The binder, an antibody Fv, covered a surface of strands and loops on a PRC-barrel domain containing protein from Streptomyces. Its heavy chain lay mainly along an acid-rich stretch near the target's N-terminus, and its light chain over loops farther along the sequence. All structures and outcomes were computed, with each effect obtained by comparing predicted interfaces, and none was measured.

Target: MITAEDIGCQVEDQEGRVGILRAVIRDYEDPAEAPGERRKRPTAFLRAEGGGTEWLVPPEHVRRAP

Starting design: VH: QVQLVQSGAEVKKPGSSVKVSCKASGGSSRTQRFSWVRQAPGQGLEWMGWINLKLGTTNYAQKFQGRVIITADESSNTAYMELNSLKSEDTAVYYCAKPVIDSSSGGSGGGLPSIYIWGQGTMVTVSS VL: DIVLTQTPLSLPVSLGDQASISCRSSQSLLDSYGYNNLHWYLQKPGQSPKLLIYKASNRFSGVPDRFSGSGSGTDFTLKISRVEAEDLGVYFCSQTSFDFSMTFGAGTKLELK

Predicted structure:
């Protein structure tokens, strides 16, 4: 299971997207959700090597690449 | 739209090997995984393993560990599945399948769609 | 390891009938984001599987609204409100999210009579 110790490492999500782990936030609140409906949930932040848009996934769906 | 095109049907003798190819073309996808799934006549779907095209890493179903070799050529966006020591019970249609990202799921922090597209299948017949 | 159990394995119907197919997972497919990571495919005779429903209840593009999915955690259902001839074939549930592998149910054959 990935943790904050894996930040900066190459990782793979459950769909086989490859990226660099940029952050793991245990109690992330998505600002796009309405203020009364925001949920705290563990979130991994991935970004493609060489740049591009970050994507967010549950940490249980991410593993460190060898 | 991503499409998967597989190599043609094969007839093999027991004890030989087969290598099936799967090329992804069209569309744009950030997913790197190719999965191999087979289906014997009248039977269900049986996952064999996958490869991450970019990483070269594999994961094999325990039943096929030691007999299946999945490889890839990143430059041609092609995955290969080789099954060794063929037996008559290996007669099946062999499919490749690839996850795709549904661009219509635009919420921030949302879950990923686990949508797979499938190749047309490759019939492999093992008979003497 | 995750096991998906489908019932029934064979479902004889008349055209126009409602059909209901169950899939039970040996462990919860609900993730920490609240998504149920269970998917449904239809395989028509001589064809590769085609996606119908993803994440328990979302119809894939082009799938008629007579198909609906429901359920959460370990128990999932696919319903067809009015079966048409093009709906005949084998239905599979699957998961791909929790063990970095693919798991399939044994399939449910939807057939006439």
């Amino acid at each position: 299971m990935i943790t904050a110790e894996d930040i900066g490492c190459q990782v793979e999500d459950q769909e086989g997207r490859v990226g660099i782990l940029r952050a793991v936030i245990r109690d992330y609140e998505d600002p796009a959700e309405a203020p009364g409906e925001r949920r705290k949930r563990p979130t991994a932040f991935l970004r493609a090597e060489g740049g591009g848009t970050e994507w967010l996934v549950p940490p249980e769906h991410v593993r460190r690449a060898p | 739209q991503v499409q998967l095109v597989q190599s043609g049907a094969e007839v093999k003798k027991p004890g030989s090997s087969v290598k099936v190819s799967c090329k992804a073309s069209g569309g744009s996808s950030r997913t790197q995984r190719f999965s191999w799934v087979r289906q014997a006549p009248g039977q269900g779907l049986e996952w064999m393993g996958w490869i991450n095209l970019k990483l070269g890493t594999t994961n094999y179903a325990q039943k096929f560990q030691g007999r299946v070799i999945i490889t890839a050529d990143e430059s041609s966006n092609t995955a290969y599945m080789e099954l060794n020591s063929l037996k008559s019970e290996d007669t099946a249609v062999y499919y490749c399948a690839k996850p795709v990202i549904d661009s219509s799921s635009g919420g921030s922090g949302g879950g990923l769609p686990s949508i797979y597209i499938w190749g047309q299948g490759t019939m492999v017949t093992v008979s003497s | 390891d995750i096991v998906l159990t489908q019932t029934p394995l064979s479902l004889p119907v008349s055209l126009g009938d409602q059909a209901s197919i169950s899939c039970r997972s040996s462990q919860s497919l609900l993730d920490s984001y609240g998504y149920n990571n269970l998917h449904w495919y239809l395989q028509k005779p001589g064809q590769s599987p085609k996606l119908l429903i993803y994440k328990a209840s979302n119809r894939f593009s082009g799938v008629p609204d007579r198909f609906s999915g429901s359920g959460s955690g370990t128990d999932f259902t696919l319903k067809i409100s009015r079966v048409e001839a093009e709906d005949l074939g084998v239905y599979f549930c699957s998961q791909t999210s929790f063990d970095f592998s693919m798991t399939f149910g044994a399939g449910t054959k939807l057939e006439l009579k």

Binder residues carry H: or L: and are numbered sequentially along each chain; target residues have no prefix. Each candidate was built on the best design so far, the baseline, and compared with it.

The first candidate, H:N52Y, replaced a CDR-H2 asparagine that hydrogen-bonded to E12 and the backbone of G16. The predicted verdict was a large loss. No reliable pose emerged, suggesting that a bulky ring could not fit where the small amide had bridged these groups.

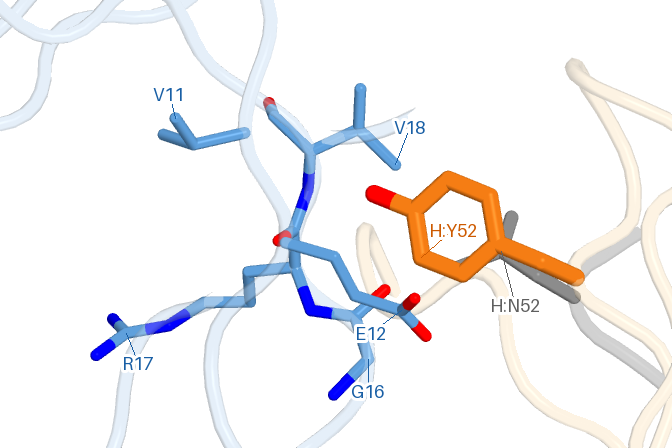
H:N52Y laid onto the earlier pose beside E12, G16 and V18, with the old side chain gray, the new one orange and target residues blue. Dashes in these pictures mark polar contacts in a single prediction; a bond that most other predictions lack is treated as absent in the text.

L:D99N neutralized a CDR-L3 aspartate that had no persistent contact with the target. The candidate outperformed the baseline in the model and replaced it. The asparagine made no steady contact either, although H:N59 gained a hydrogen bond to R63 as H:W50 stopped packing there. Removing a negative charge may have helped against this acidic target.

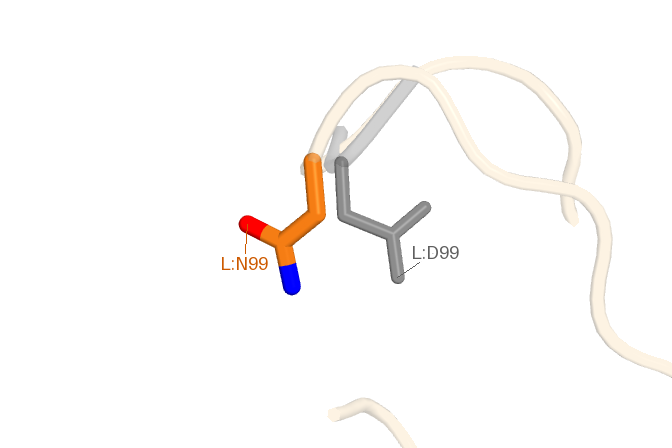
L:D99N, with no target residue near enough to draw.

L:T96L altered a CDR-L3 threonine that only grazed Q14. Predicted affinity stayed about the same, and the baseline was kept. The leucine found no lasting partner; L:F100 gained packing on D13 and Q14 while the bond from H:N59 to R63 disappeared, changes that may have offset each other.

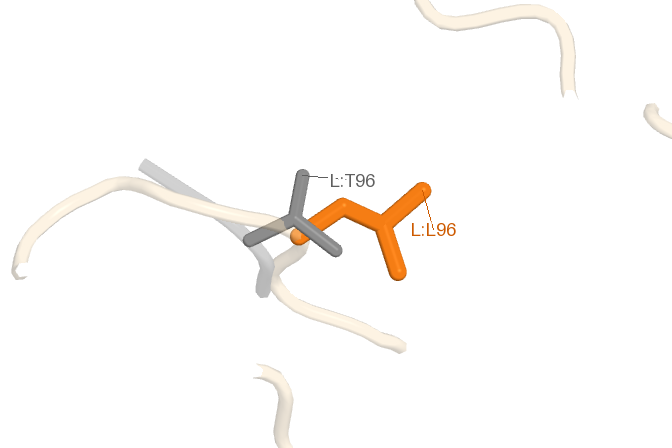
L:T96L, with no target residue within drawing range.

H:T57V removed the hydroxyl of a CDR-H2 threonine resting against P66. Modelled engagement was preserved, and the mutation was not adopted. The similarly shaped valine also lay on P66, so the hydroxyl probably mattered little.

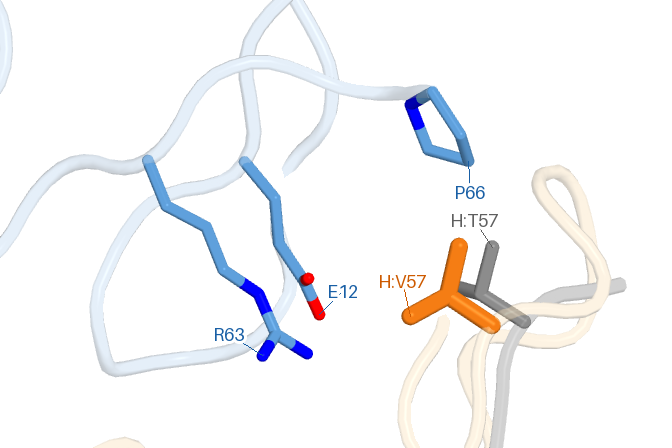
H:T57V with E12, R63 and P66.

H:R33K+L:D31F+L:S32E changed both first CDRs. H:R33 had formed a salt bridge with E12 and hydrogen-bonded to the backbone of D13 and Q14, L:D31 had bonded to H61, and L:S32 to E60. The combination was predicted to strongly disfavor complex formation, and it yielded no trustworthy pose. Lysine lacks arginine's spread of hydrogen-bond donors, and the new glutamate could have repelled E60, but the causes could not be separated.

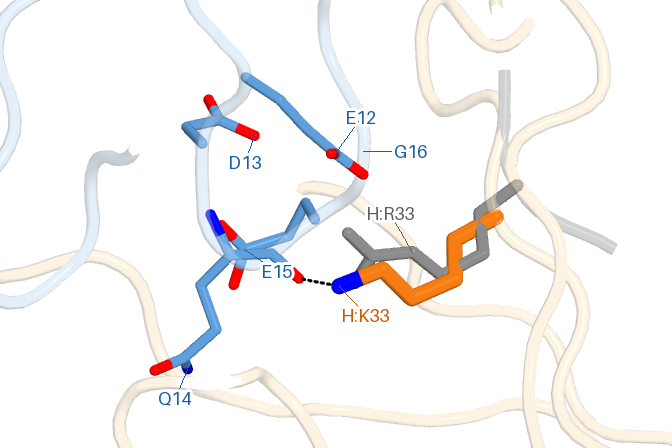
H:R33K beside the target stretch from E12 to G16.

L:S32V replaced only the CDR-L1 serine, which touched P42 and bonded to E60 through both backbone and side chain. Expected affinity was lower. Valine kept the backbone bond and packed against P42, P58 and E60, but this modest nonpolar contact apparently did not repay the loss of the hydroxyl's bond.

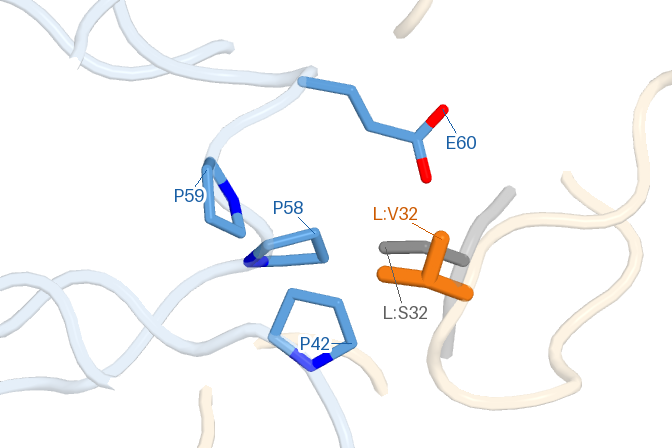
L:S32V among P42, P58 and E60.

H:G109I added a side chain to a CDR-H3 glycine that brushed L56. The computed verdict was a loss. Isoleucine packed on D30 and L56, while L:Y33 lost contact with V57 and H:N59 with R63. A branched residue may have constrained the glycine-rich loop or crowded the carboxylate of D30.

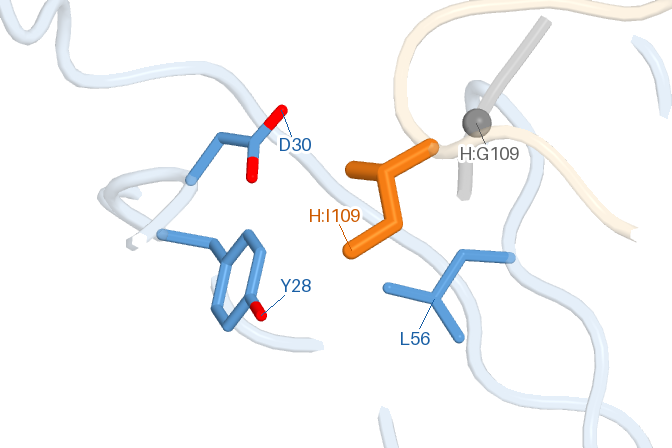
H:G109I near Y28, D30 and L56.

L:F100Y added a hydroxyl to the CDR-L3 ring lying on H61, V62 and R63. The candidate underperformed the baseline in the prediction. Tyrosine hydrogen-bonded to the backbone of R63 and still packed on that residue, but left H61 and V62. Satisfying the hydroxyl seems to have drawn the ring out of a better seat.

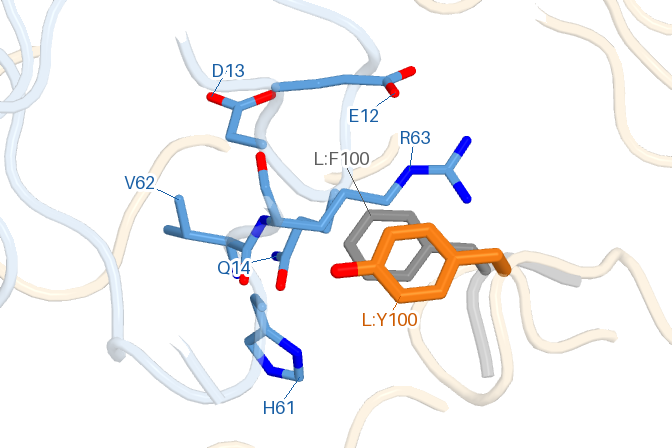
L:F100Y with D13, Q14, H61, V62 and R63.

H:R33M changed only the CDR-H1 arginine that held E12 and the neighboring backbone. Predicted affinity decreased sharply, and no dependable pose was found. Methionine is long but offers neither charge nor side-chain donors, which suggests that the arginine's polar network anchored the complex.

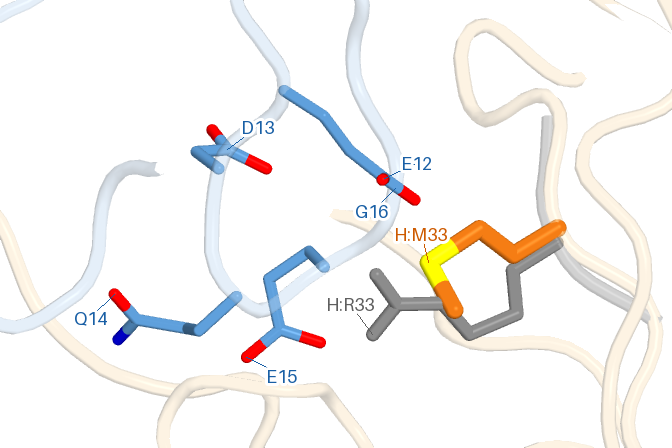
H:R33M laid onto the earlier pose, alongside E12 through G16.

H:S108D+L:S32Y+L:Y33F altered a CDR-H3 serine that skimmed D30 and L56, the serine bonded to E60, and a CDR-L1 tyrosine that packed on R41, T43, V57 and P58 and hydrogen-bonded to T43. Modelled engagement was essentially preserved, so the baseline stood. H:D108 formed a salt bridge with R41, L:Y32 spread over M1, P42, P58 and E60, and L:F33 reached L56. These additions may have balanced the lost side-chain bonds to E60 and T43.

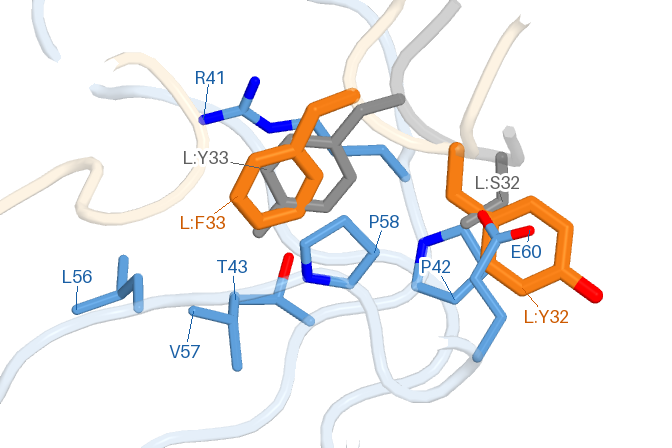
L:Y33F and L:S32Y against R41, P42, T43, L56, P58 and E60.

L:Y33W enlarged that same tyrosine, seated on R41, T43, V57 and P58. The mutation was predicted to favor complex formation and entered the baseline. Tryptophan kept this packing, extended it to L56, and exchanged the hydrogen bond to T43 for one to the backbone of P42. The broader ring probably covered the patch more fully while still supplying a donor.

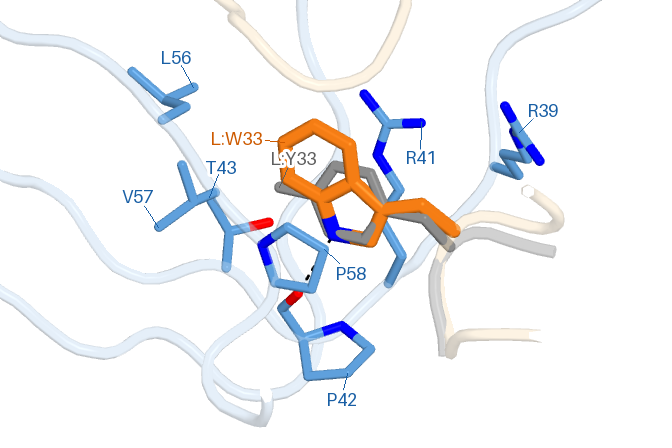
L:Y33W with R41, P42, T43, L56, V57 and P58.

H:L53I+H:P113T+L:W33Y changed CDR-H2 and CDR-H3 residues that had no steady target contact, and reverted the tryptophan spanning P42 and L56. Expected affinity was much lower. H:I53 remained out of contact and H:T113 hydrogen-bonded to E15, but H:S114 lost its bond to E15 and L:Y33 no longer reached L56. The reversion probably contributed, though the contacts did not explain the size of the drop.

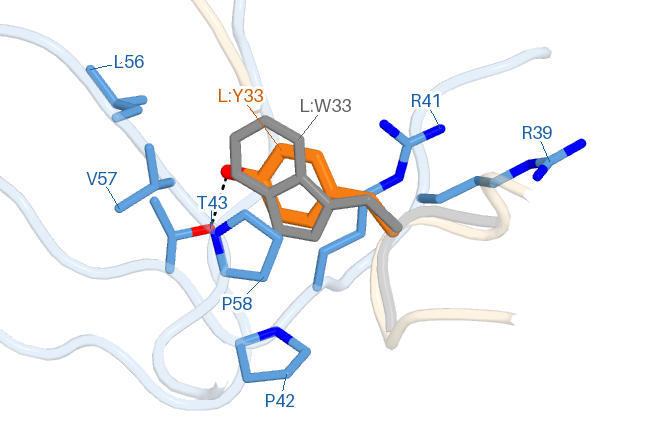
L:W33Y beside R41, P42, T43, L56, V57 and P58.

H:P99R+H:I101L+H:S103Y fell within CDR-H3, where the proline touched E15, the isoleucine touched R17 and the serine had no regular partner. The predicted verdict was neutral, and none was retained. H:R99 formed a salt bridge with E15, H:L101 packed on E15 and R17, and H:Y103 hydrogen-bonded to R17. H:S114 lost its bond to E15, so the new contacts may partly have replaced existing ones.

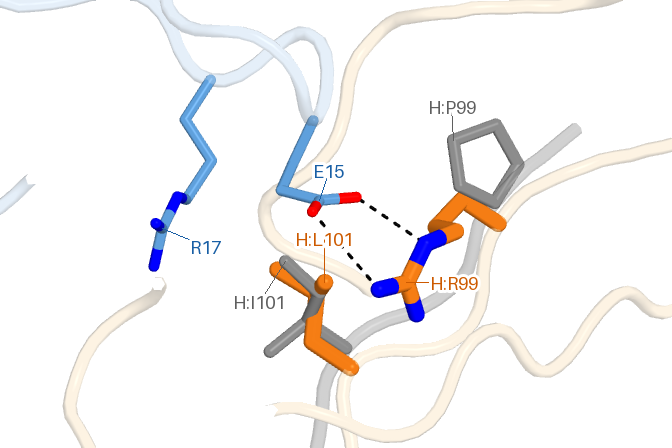
H:I101L and H:P99R next to E15 and R17.

H:G110R+H:P113S+L:N37Y replaced a CDR-H3 glycine that grazed L56, the proline without a steady contact, and a CDR-L1 asparagine at the fringe of Q14 and H61. The candidate outperformed the baseline in the model, and all three mutations were carried forward. H:R110 formed a salt bridge with D30, H:S113 bonded to E15 through backbone and side chain, and L:Y37 packed on H61. The backbone of H:G111 also bonded to R17 and L56. Charge pairing and a better-secured loop plausibly helped, but no mutation could be credited alone, and H:T113 had made similar bonds in a candidate that fared poorly.

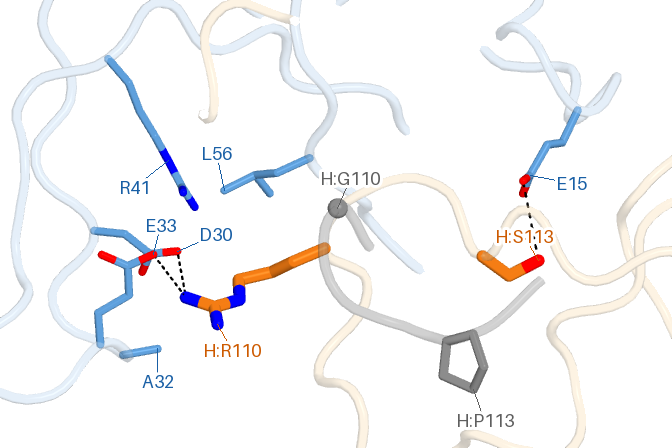
H:G110R and H:P113S near E15, D30 and L56, with the old binder laid onto the new pose.

H:L112W enlarged a CDR-H3 leucine nestled against Q14, E15 and H61. Predicted affinity decreased, and the leucine was kept. Tryptophan additionally reached V57 and P58, but L:F98 lost its packing on E60, perhaps because the larger ring crowded the space shared with the light chain.

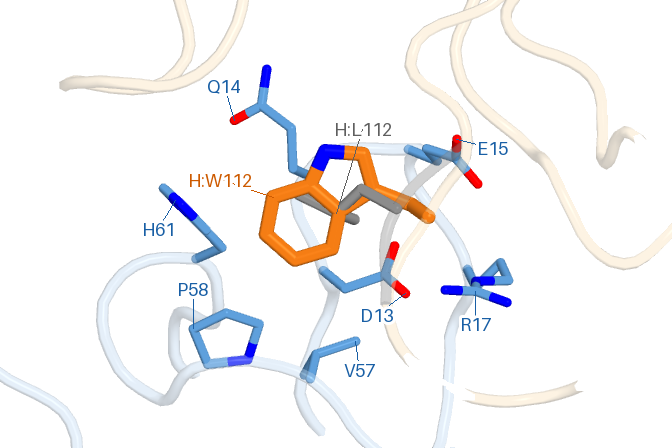
H:L112W among Q14, E15, V57, P58 and H61.

The best design therefore carried H:G110R+H:P113S+L:Y33W+L:N37Y+L:D99N. It was predicted to bind far better than the starting design, with a confidently modelled interface.

Final design: VH: QVQLVQSGAEVKKPGSSVKVSCKASGGSSRTQRFSWVRQAPGQGLEWMGWINLKLGTTNYAQKFQGRVIITADESSNTAYMELNSLKSEDTAVYYCAKPVIDSSSGGSGRGLSSIYIWGQGTMVTVSS VL: DIVLTQTPLSLPVSLGDQASISCRSSQSLLDSWGYNYLHWYLQKPGQSPKLLIYKASNRFSGVPDRFSGSGSGTDFTLKISRVEAEDLGVYFCSQTSFNFSMTFGAGTKLELK

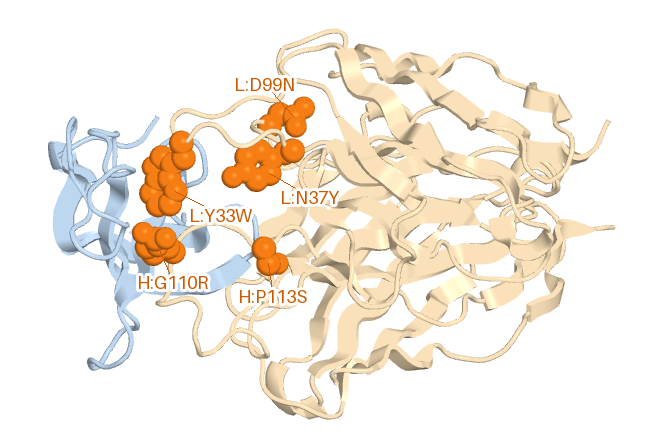
The final complex, with the target pale blue, the binder pale orange and side chains that differ from the start as orange spheres.

Against this target, the predictions favored precise polar partners for the stretch from E12 to G16: arginine at H:33 and a small amide at H:52. They favored tryptophan at L:33 for the patch formed by R41 to T43 and L56 to P58, phenylalanine at L:100 against H61 to R63, and serine over valine at L:32 beside E60. Asparagine was preferred to aspartate at L:99, in keeping with the target's acidity. Arginine at H:110 facing D30, serine at H:113 facing E15 and tyrosine at L:37 on H61 were supported only as a set. The changes to avoid were loss of the H:33 arginine, a hydroxyl on the L:100 ring, and extra bulk at H:52, H:109 or H:112, since added contact alone did not reliably improve the predicted interface.